The starting design was a 93-residue minibinder against an ester cyclase from Dyadobacter.

Target sequence: MEKKEIIDIANKYMQIWNAGNDGLLLDFASNDLEVEYTHFQKTYQGVEEYRQVLNQTYMSFPDLKIFIDEVQVFENKALVKWTYTGSHLNGILFGVEPAGKKVKVSGLSILDVFNGKVVREYGIVDNLALVLQIGALKM

Starting design: SSPTISEVTVSGNLKVLVEPDNDFELDDDDEDLQVFKIIVFEEDDDDDDIRIIAFVNILIKGSKMVVFLEGRRPITVTVTRDGDEISVSITLN

Predicted starting complex, target first:
């Protein structure tokens, strides 16, 4: 695949995090998608398991928006540097009740691309920034 | 007057990206809290490949310093402080 095509797929795949866009999973992800983030308890197998993660995230942050800061290509992989914003409106996060705190949190994902679709995501989130902004940690 | 990361040493084929001070807003009680971010990754130039190793945060408030690690790979992070100079050493175990 051309480098430009991998960048385009990565940008479109990441749009699943913007409100109401989880239907895009079938367009830009393999049914056998594997998703792992360093803070997850398991690797999620398939688009339907990952859809549950998206839904739970939207419950906590109904106004979630993701921004793609940079995409770099390494053969068949895309390194995506992203930032999300949202308001902690529902659910207990890290032991903290929702208080409407606004957050801006960065992270990275490596996307493996095969036959025009994302087949694997491995991500890492700046969760310290999250816990500081919602008040779960004080120094 | 303010602490800064003056040196980062890494082992092997590790690479780092040192981000500037936080760009997010904190409560007034945290106005003197500084957060430094170091992204640790491993590049394989021969295979044009990349792996995310860790996200390292260094929190400084007055004389207090705390290091937070996010990642699945075992790494050793050593942080030393001499006044306003912070030195960081990162080794993949």
């Amino acid at each position: 695949m051309e480098k430009k095509e991998i960048i385009d797929i990565a940008n479109k795949y990441m749009q699943i995090w913007n409100a109401g866009n989880d239907g895009l999973l079938l367009d830009f992800a393999s049914n056998d998608l594997e998703v792992e983030y360093t803070h997850f308890q398991k690797t999620y197998q398939g688009v339907e398991e990952y859809r549950q993660v998206l839904n739970q995230t939207y419950m906590s942050f109904p106004d979630l928006k993701i921004f793609i800061d940079e995409v770099q290509v390494f053969e068949n992989k895309a390194l995506v540097k992203w930032t999300y914003t949202g308001s902690h409106l529902n659910g207990i996060l890290f032991g903290v009740e929702p208080a409407g705190k606004k957050v801006k949190v960065s992270g990275l994902s490596i996307l493996d691309v095969f036959n025009g679709k994302v087949v694997r995501e491995y991500g890492i989130v700046d969760n310290l920034a999250l816990v500081l902004q919602i008040g779960a940690l004080k120094m | 007057s303010s602490p800064t990361i003056s040196e980062v040493t890494v082992s092997g084929n590790l690479k780092v990206l040192v981000e500037p001070d936080n760009d997010f807003e904190l409560d007034d009680d945290d106005e003197d809290l500084q957060v430094f971010k170091i992204i640790v990754f491993e590049e394989d130039d021969d295979d044009d490949d990349i792996r995310i190793i860790a996200f390292v945060n260094i929190l400084i408030k007055g004389s207090k310093m705390v290091v937070f690690l996010e990642g699945r790979r075992p790494i050793t992070v050593t942080v030393t402080r001499d006044g306003d100079e912070i030195s960081v050493s990162i080794t993949l175990n």

All structures and binding outcomes here were computed, and no affinity measurement supports them.

The binder laid its strands across a largely hydrophobic face of the target. Its I50, I52 and F55 covered strand residues including target F74, L108 and I124, while its F24, L26, L59 and F68 gathered around the target's last helix and tail. Polar contacts accompanied this packing, among them salt bridges from binder E19, D23 and K37 to target K81, K104 and D126, respectively. Below, residues belong to the binder unless marked as the target's.

## Mutant 1: E70->V

With E70->V, the design was predicted to bind more weakly. E70, on the fifth strand, had hydrogen-bonded to target T38 and rested against target T38 and I124. Valine kept only the packing on target T38, suggesting that a short, nonpolar side chain was a poor substitute here.

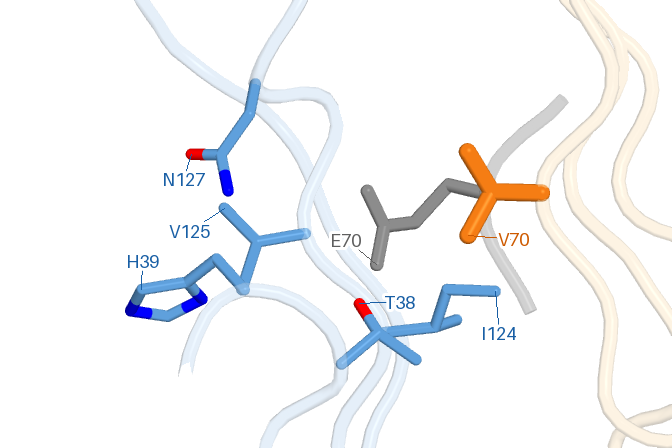
E70->V near target T38 and I124, with the old side chain in gray, the new one in orange and target residues in blue. Each close-up shows one of several predicted models, with close polar atoms joined by dashes; the text goes by what most predictions agree on, which may be fewer bonds.

## Mutant 2: L59->V

The swap L59->V left predicted binding about the same. Like leucine, valine reached target L128 and M139 from the fourth strand, so a slightly smaller hydrophobic residue appeared sufficient. The swap was not kept.

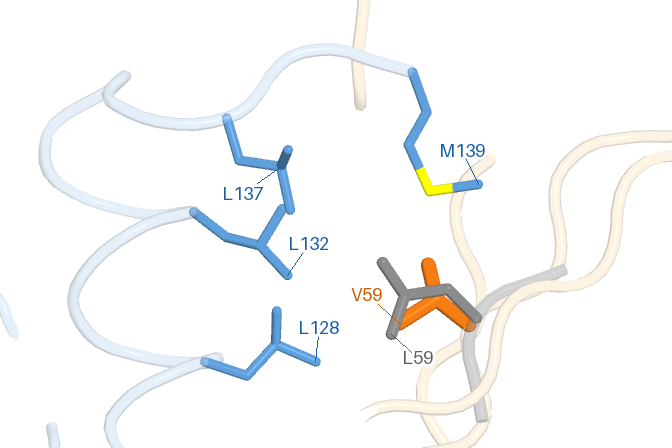
L59->V beside target L128, L132, L137 and M139.

## Mutant 3: E70->S

Predicted affinity decreased with E70->S. Serine lost the hydrogen bond to target T38 and only grazed target I124. Its hydroxyl can form hydrogen bonds, so the position probably needed reach as well as polarity.

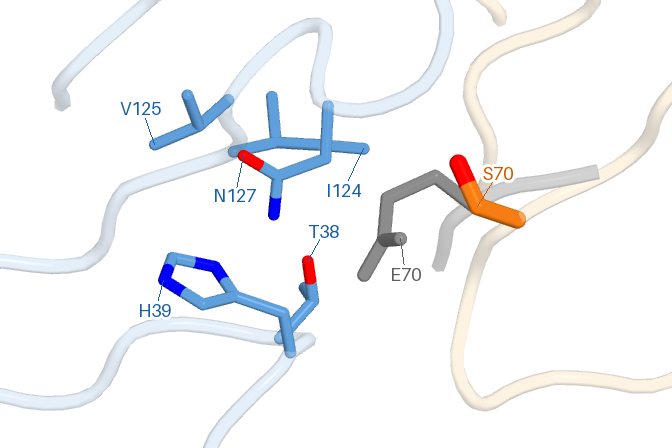
E70->S with target T38, H39 and I124.

## Mutant 4: D48->E and E70->L

The pair D48->E and E70->L was inferior by the score. On the fourth strand, D48 had touched target F74 and hydrogen-bonded to the backbone of target E75. Glutamate lost both contacts and set its negative charge against that of target E75. Leucine at 70 touched target T38 but could not hydrogen-bond to it. Either change could have been responsible.

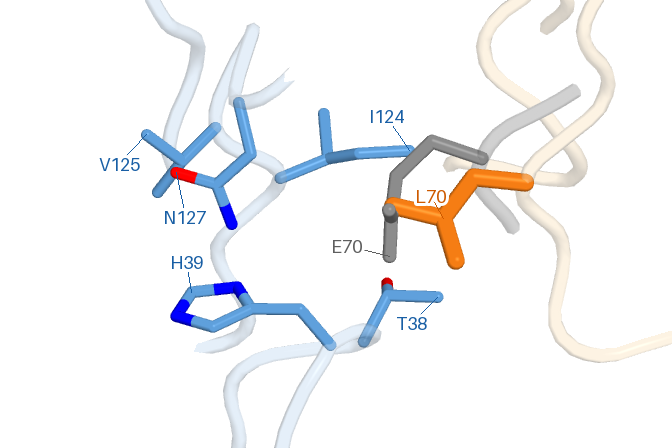
E70->L with target T38, H39 and I124.

## Mutant 5: F55->H and L59->A

Together, F55->H and L59->A made predicted binding weaker. Histidine preserved the fourth strand's contacts with target I124 and D126, but alanine no longer reached target L128. Salt bridges from D27 and D30 also disappeared. Poorer hydrophobic coverage was a plausible cause, although neither swap was tested alone.

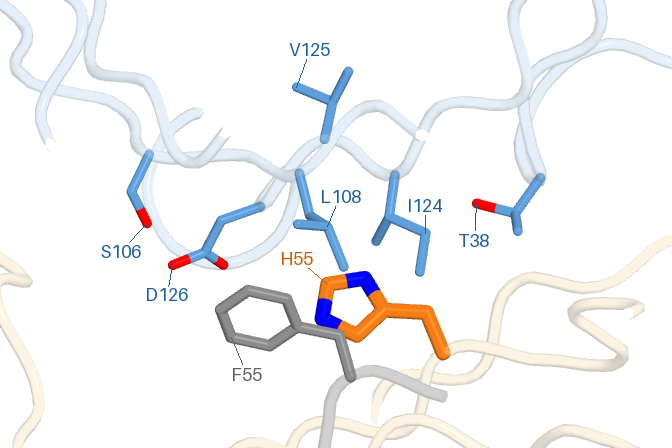
F55->H near target L108, I124 and D126.

## Mutant 6: E25->G

The E25->G mutant was predicted to bind worse. This loop position only brushed target Q133 before and after, but neighboring F24 lost its contact with that residue, and D30 lost its salt bridge to target K138. Glycine may have loosened the loop that positioned them.

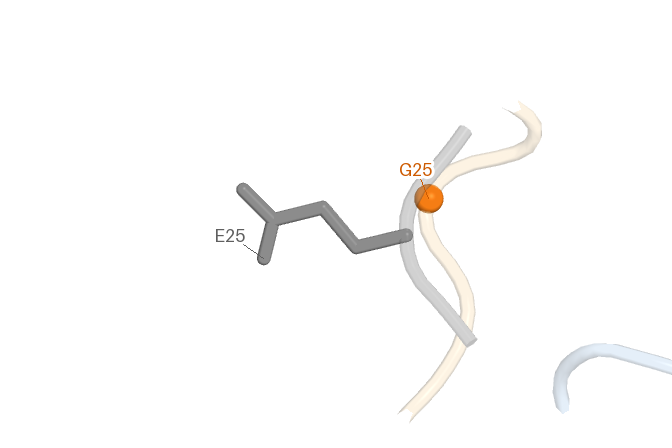
E25->G, with no target residue near enough to be shown.

## Mutant 7: K61->S

Predicted affinity decreased sharply with K61->S. The fourth-strand lysine had lain against target M139, whereas serine found no lasting partner. Lysine's long hydrocarbon stem can pack against methionine, but that contact alone hardly explained so large a drop.

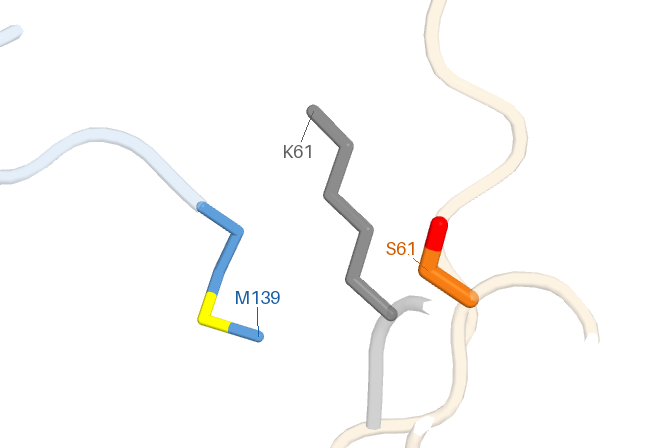
K61->S beside target M139.

## Mutant 8: D23->T

The D23->T mutant was far inferior by the score. The loop aspartate had packed against target K104 and formed a salt bridge with it. After the swap, the binder could not be placed reliably on the target. Neutral threonine cannot supply that charge pairing, which may have accounted for the decline.

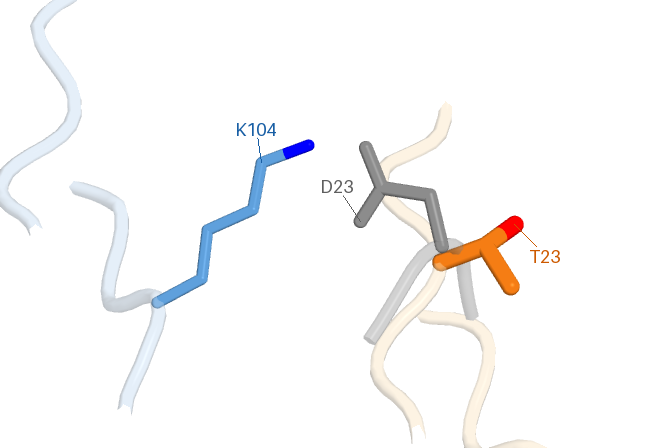
D23->T beside target K104.

## Mutant 9: K61->V and R72->L

Combining K61->V with R72->L gave much weaker predicted binding. The modelled complex was too uncertain to show new contacts. From its loop, R72 had formed a salt bridge with target E36 and hydrogen bonds to the backbone of target T38 and its neighbors, none of which a leucine side chain can make. However, K61 had also been sensitive to replacement, so the loss could not be assigned to R72 alone.

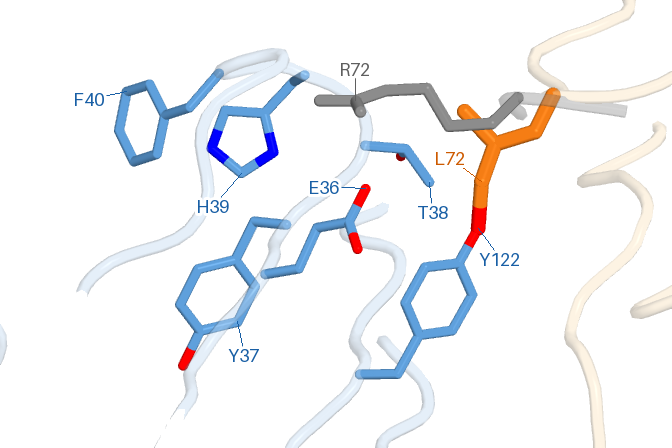
R72->L among target E36, Y37, T38 and F40.

## Mutant 10: D48->N and F55->M

With D48->N and F55->M, the binder was predicted to bind more tightly, and this mutant became the working design. Asparagine gave up aspartate's backbone hydrogen bond and its contact with target F74, but lay against target E75 without a negative charge. Flexible methionine retained target I124 and D126 and also reached target V125. Either swap could have helped. K37 gained a hydrogen bond to target S106, although inferior mutants had shown that bond too.

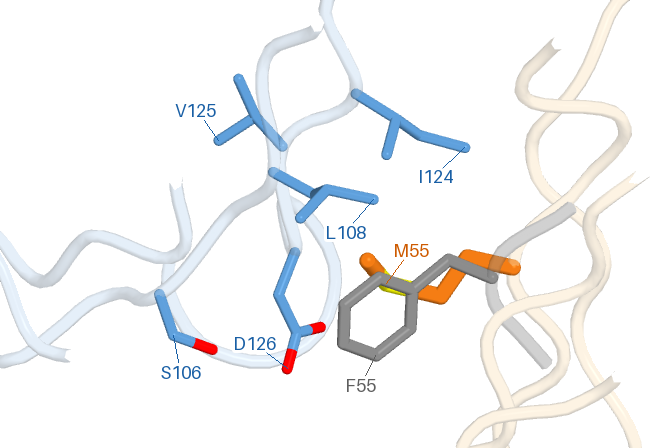
F55->M against target I124, V125 and D126.

## Mutant 11: E19->T

Made on the new working design, E19->T was predicted to bind far worse. The second-strand glutamate had formed a salt bridge with target K81, while threonine made no persistent contact. The bridges from D23 to target K104 and from D27 to target K138 also vanished, suggesting that E19 helped align the adjoining acidic loop with these lysines.

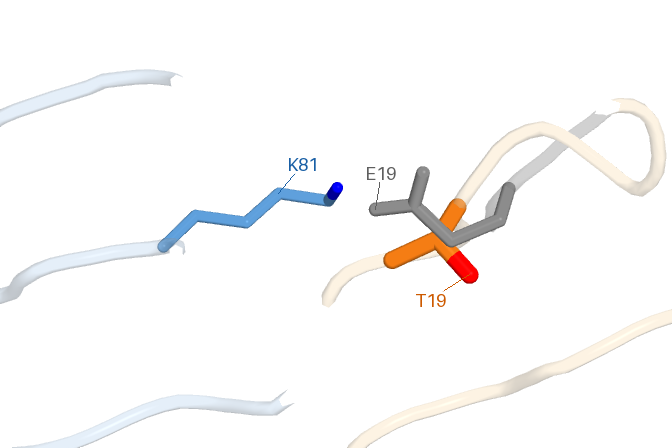
E19->T beside target K81.

## Mutant 12: N48->K, A54->G and E70->Q

Predicted affinity increased with N48->K, A54->G and E70->Q, and all three were carried forward. Lysine stayed against target E75, where a positive charge should be welcome, though no salt bridge appeared. Position 54, on the fourth strand, only skimmed target I124 as either residue. Glutamine traded glutamate's contacts around target T38 for a hydrogen bond to target D126, an acid that a neutral amide can approach without repulsion. The individual contributions were not separated.

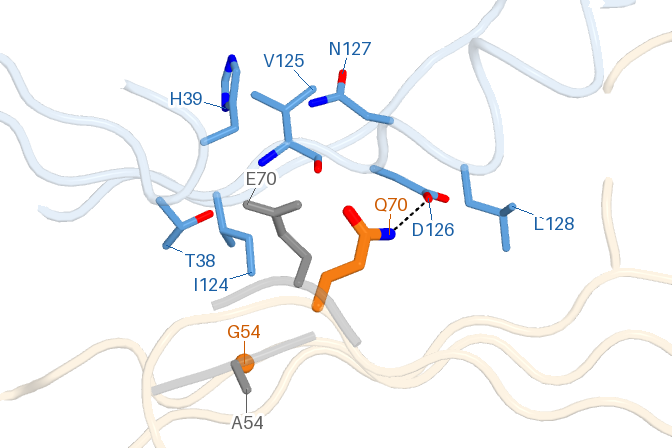
E70->Q and A54->G near target T38, I124, D126 and N127.

## Mutant 13: L33->V and V66->L

The swaps L33->V and V66->L made no clear difference to predicted binding and were not retained. Loop position 33 and fifth-strand position 66 both stayed in contact with target M139, which appeared to tolerate modest size changes in its hydrophobic neighbors.

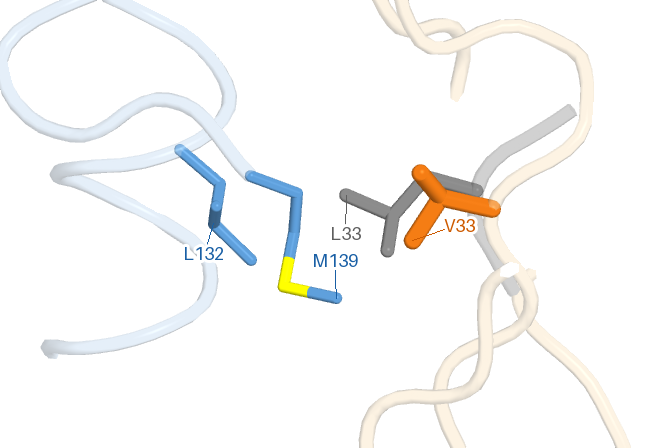
L33->V beside target L132 and M139.

## Mutant 14: I52->P

Predicted binding was weaker after I52->P. Isoleucine had reached from the fourth strand to target L108, I110, Y122, G123 and I124, and proline kept all but target L108. Proline also lacks a backbone amide hydrogen and fits poorly in strands, so distortion may have outweighed new contacts made by F41, D49 and R51.

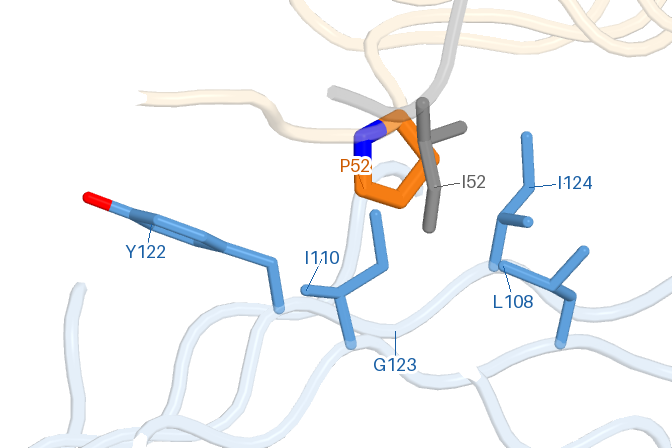
I52->P against target L108, I110, Y122 and I124.

## Mutant 15: N22->R

The N22->R mutant was superior by the score and became the working design. Neither residue at this loop position held a stable contact with the target. Elsewhere, L33 gained packing on target L132, while packing around target K81 was lost. These contacts did not explain the improvement.

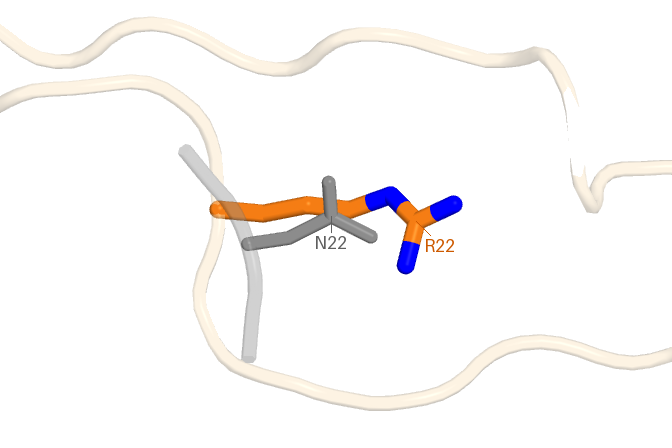
N22->R, with no target residue close enough to draw.

## Mutant 16: F24->Y and V66->L

Predicted affinity was essentially unchanged by F24->Y and V66->L, and neither was adopted. Tyrosine lay on target A129 and Q133 as phenylalanine had, and leucine still met target M139. The added hydroxyl and bulk found no new partners.

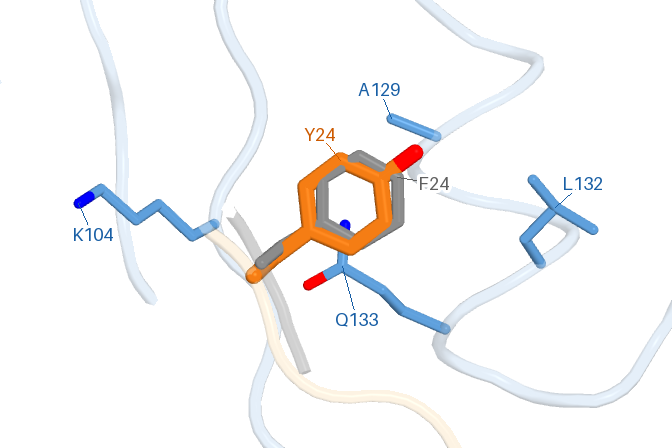
F24->Y near target A129, L132 and Q133.

## Mutant 17: I52->P and N57->Q

The mutant carrying I52->P and N57->Q was predicted to bind much more weakly. Proline again lost target L108, while glutamine, on the same strand, preserved asparagine's hydrogen bond to target D126 and packing on target L128. Farther away, D23 lost its hold on target K104. Proline probably contributed, given its earlier effect, but the part played by N57->Q remained unresolved.

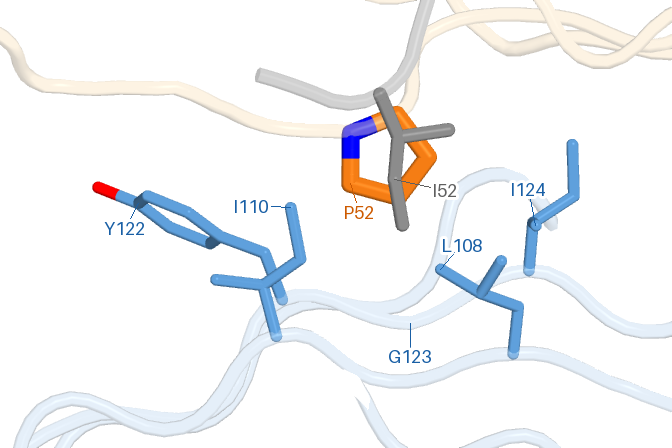
I52->P among target L108, I110, Y122, G123 and I124.

## The final design

Mutant 15 was the best design overall and was predicted to bind far better than the start, with a confidently modelled interface. It differed from the starting design by N22->R, D48->K, A54->G, F55->M and E70->Q.

Final design: SSPTISEVTVSGNLKVLVEPDRDFELDDDDEDLQVFKIIVFEEDDDDKDIRIIGMVNILIKGSKMVVFLQGRRPITVTVTRDGDEISVSITLN

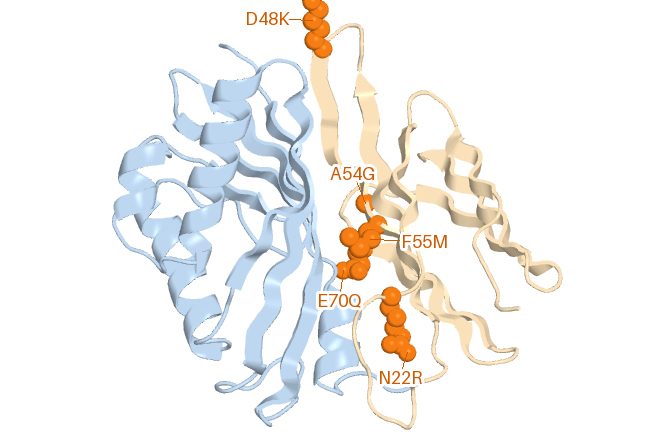
The whole final complex, with the target in pale blue, the binder in pale orange and side chains that differ from the start as orange spheres.

## What the predictions favored

The predictions favored a hydrophobic center, with I39, I50, I52 and M55 on the target's strands and F24, L26, L33, L59, V66 and F68 around its last helix and tail. Conservative hydrophobic or aromatic swaps at 24, 33, 59 and 66 were tolerated without benefit.

Around that center, they favored complementary charges and hydrogen bonds. The clearest cases were acids at 19 and 23, facing target K81 and K104, and a long polar side chain at 70. In the final design, Q70 joined K37 and N57 around target D126, and R72 engaged target E36 and the nearby backbone. Support for glutamine at 70, methionine at 55 and a neutral or positive residue at 48 came only from combined swaps. Arginine at 22 and lysine at 61 were preferred for reasons the contacts left unclear.

The predictions argued against removing the acids at 19 and 23, placing a short or nonpolar residue at 70, shortening K61, or introducing glycine at 25 or proline at 52. Less certainly, they disfavored glutamate at 48, histidine at 55, alanine at 59 and leucine at 72.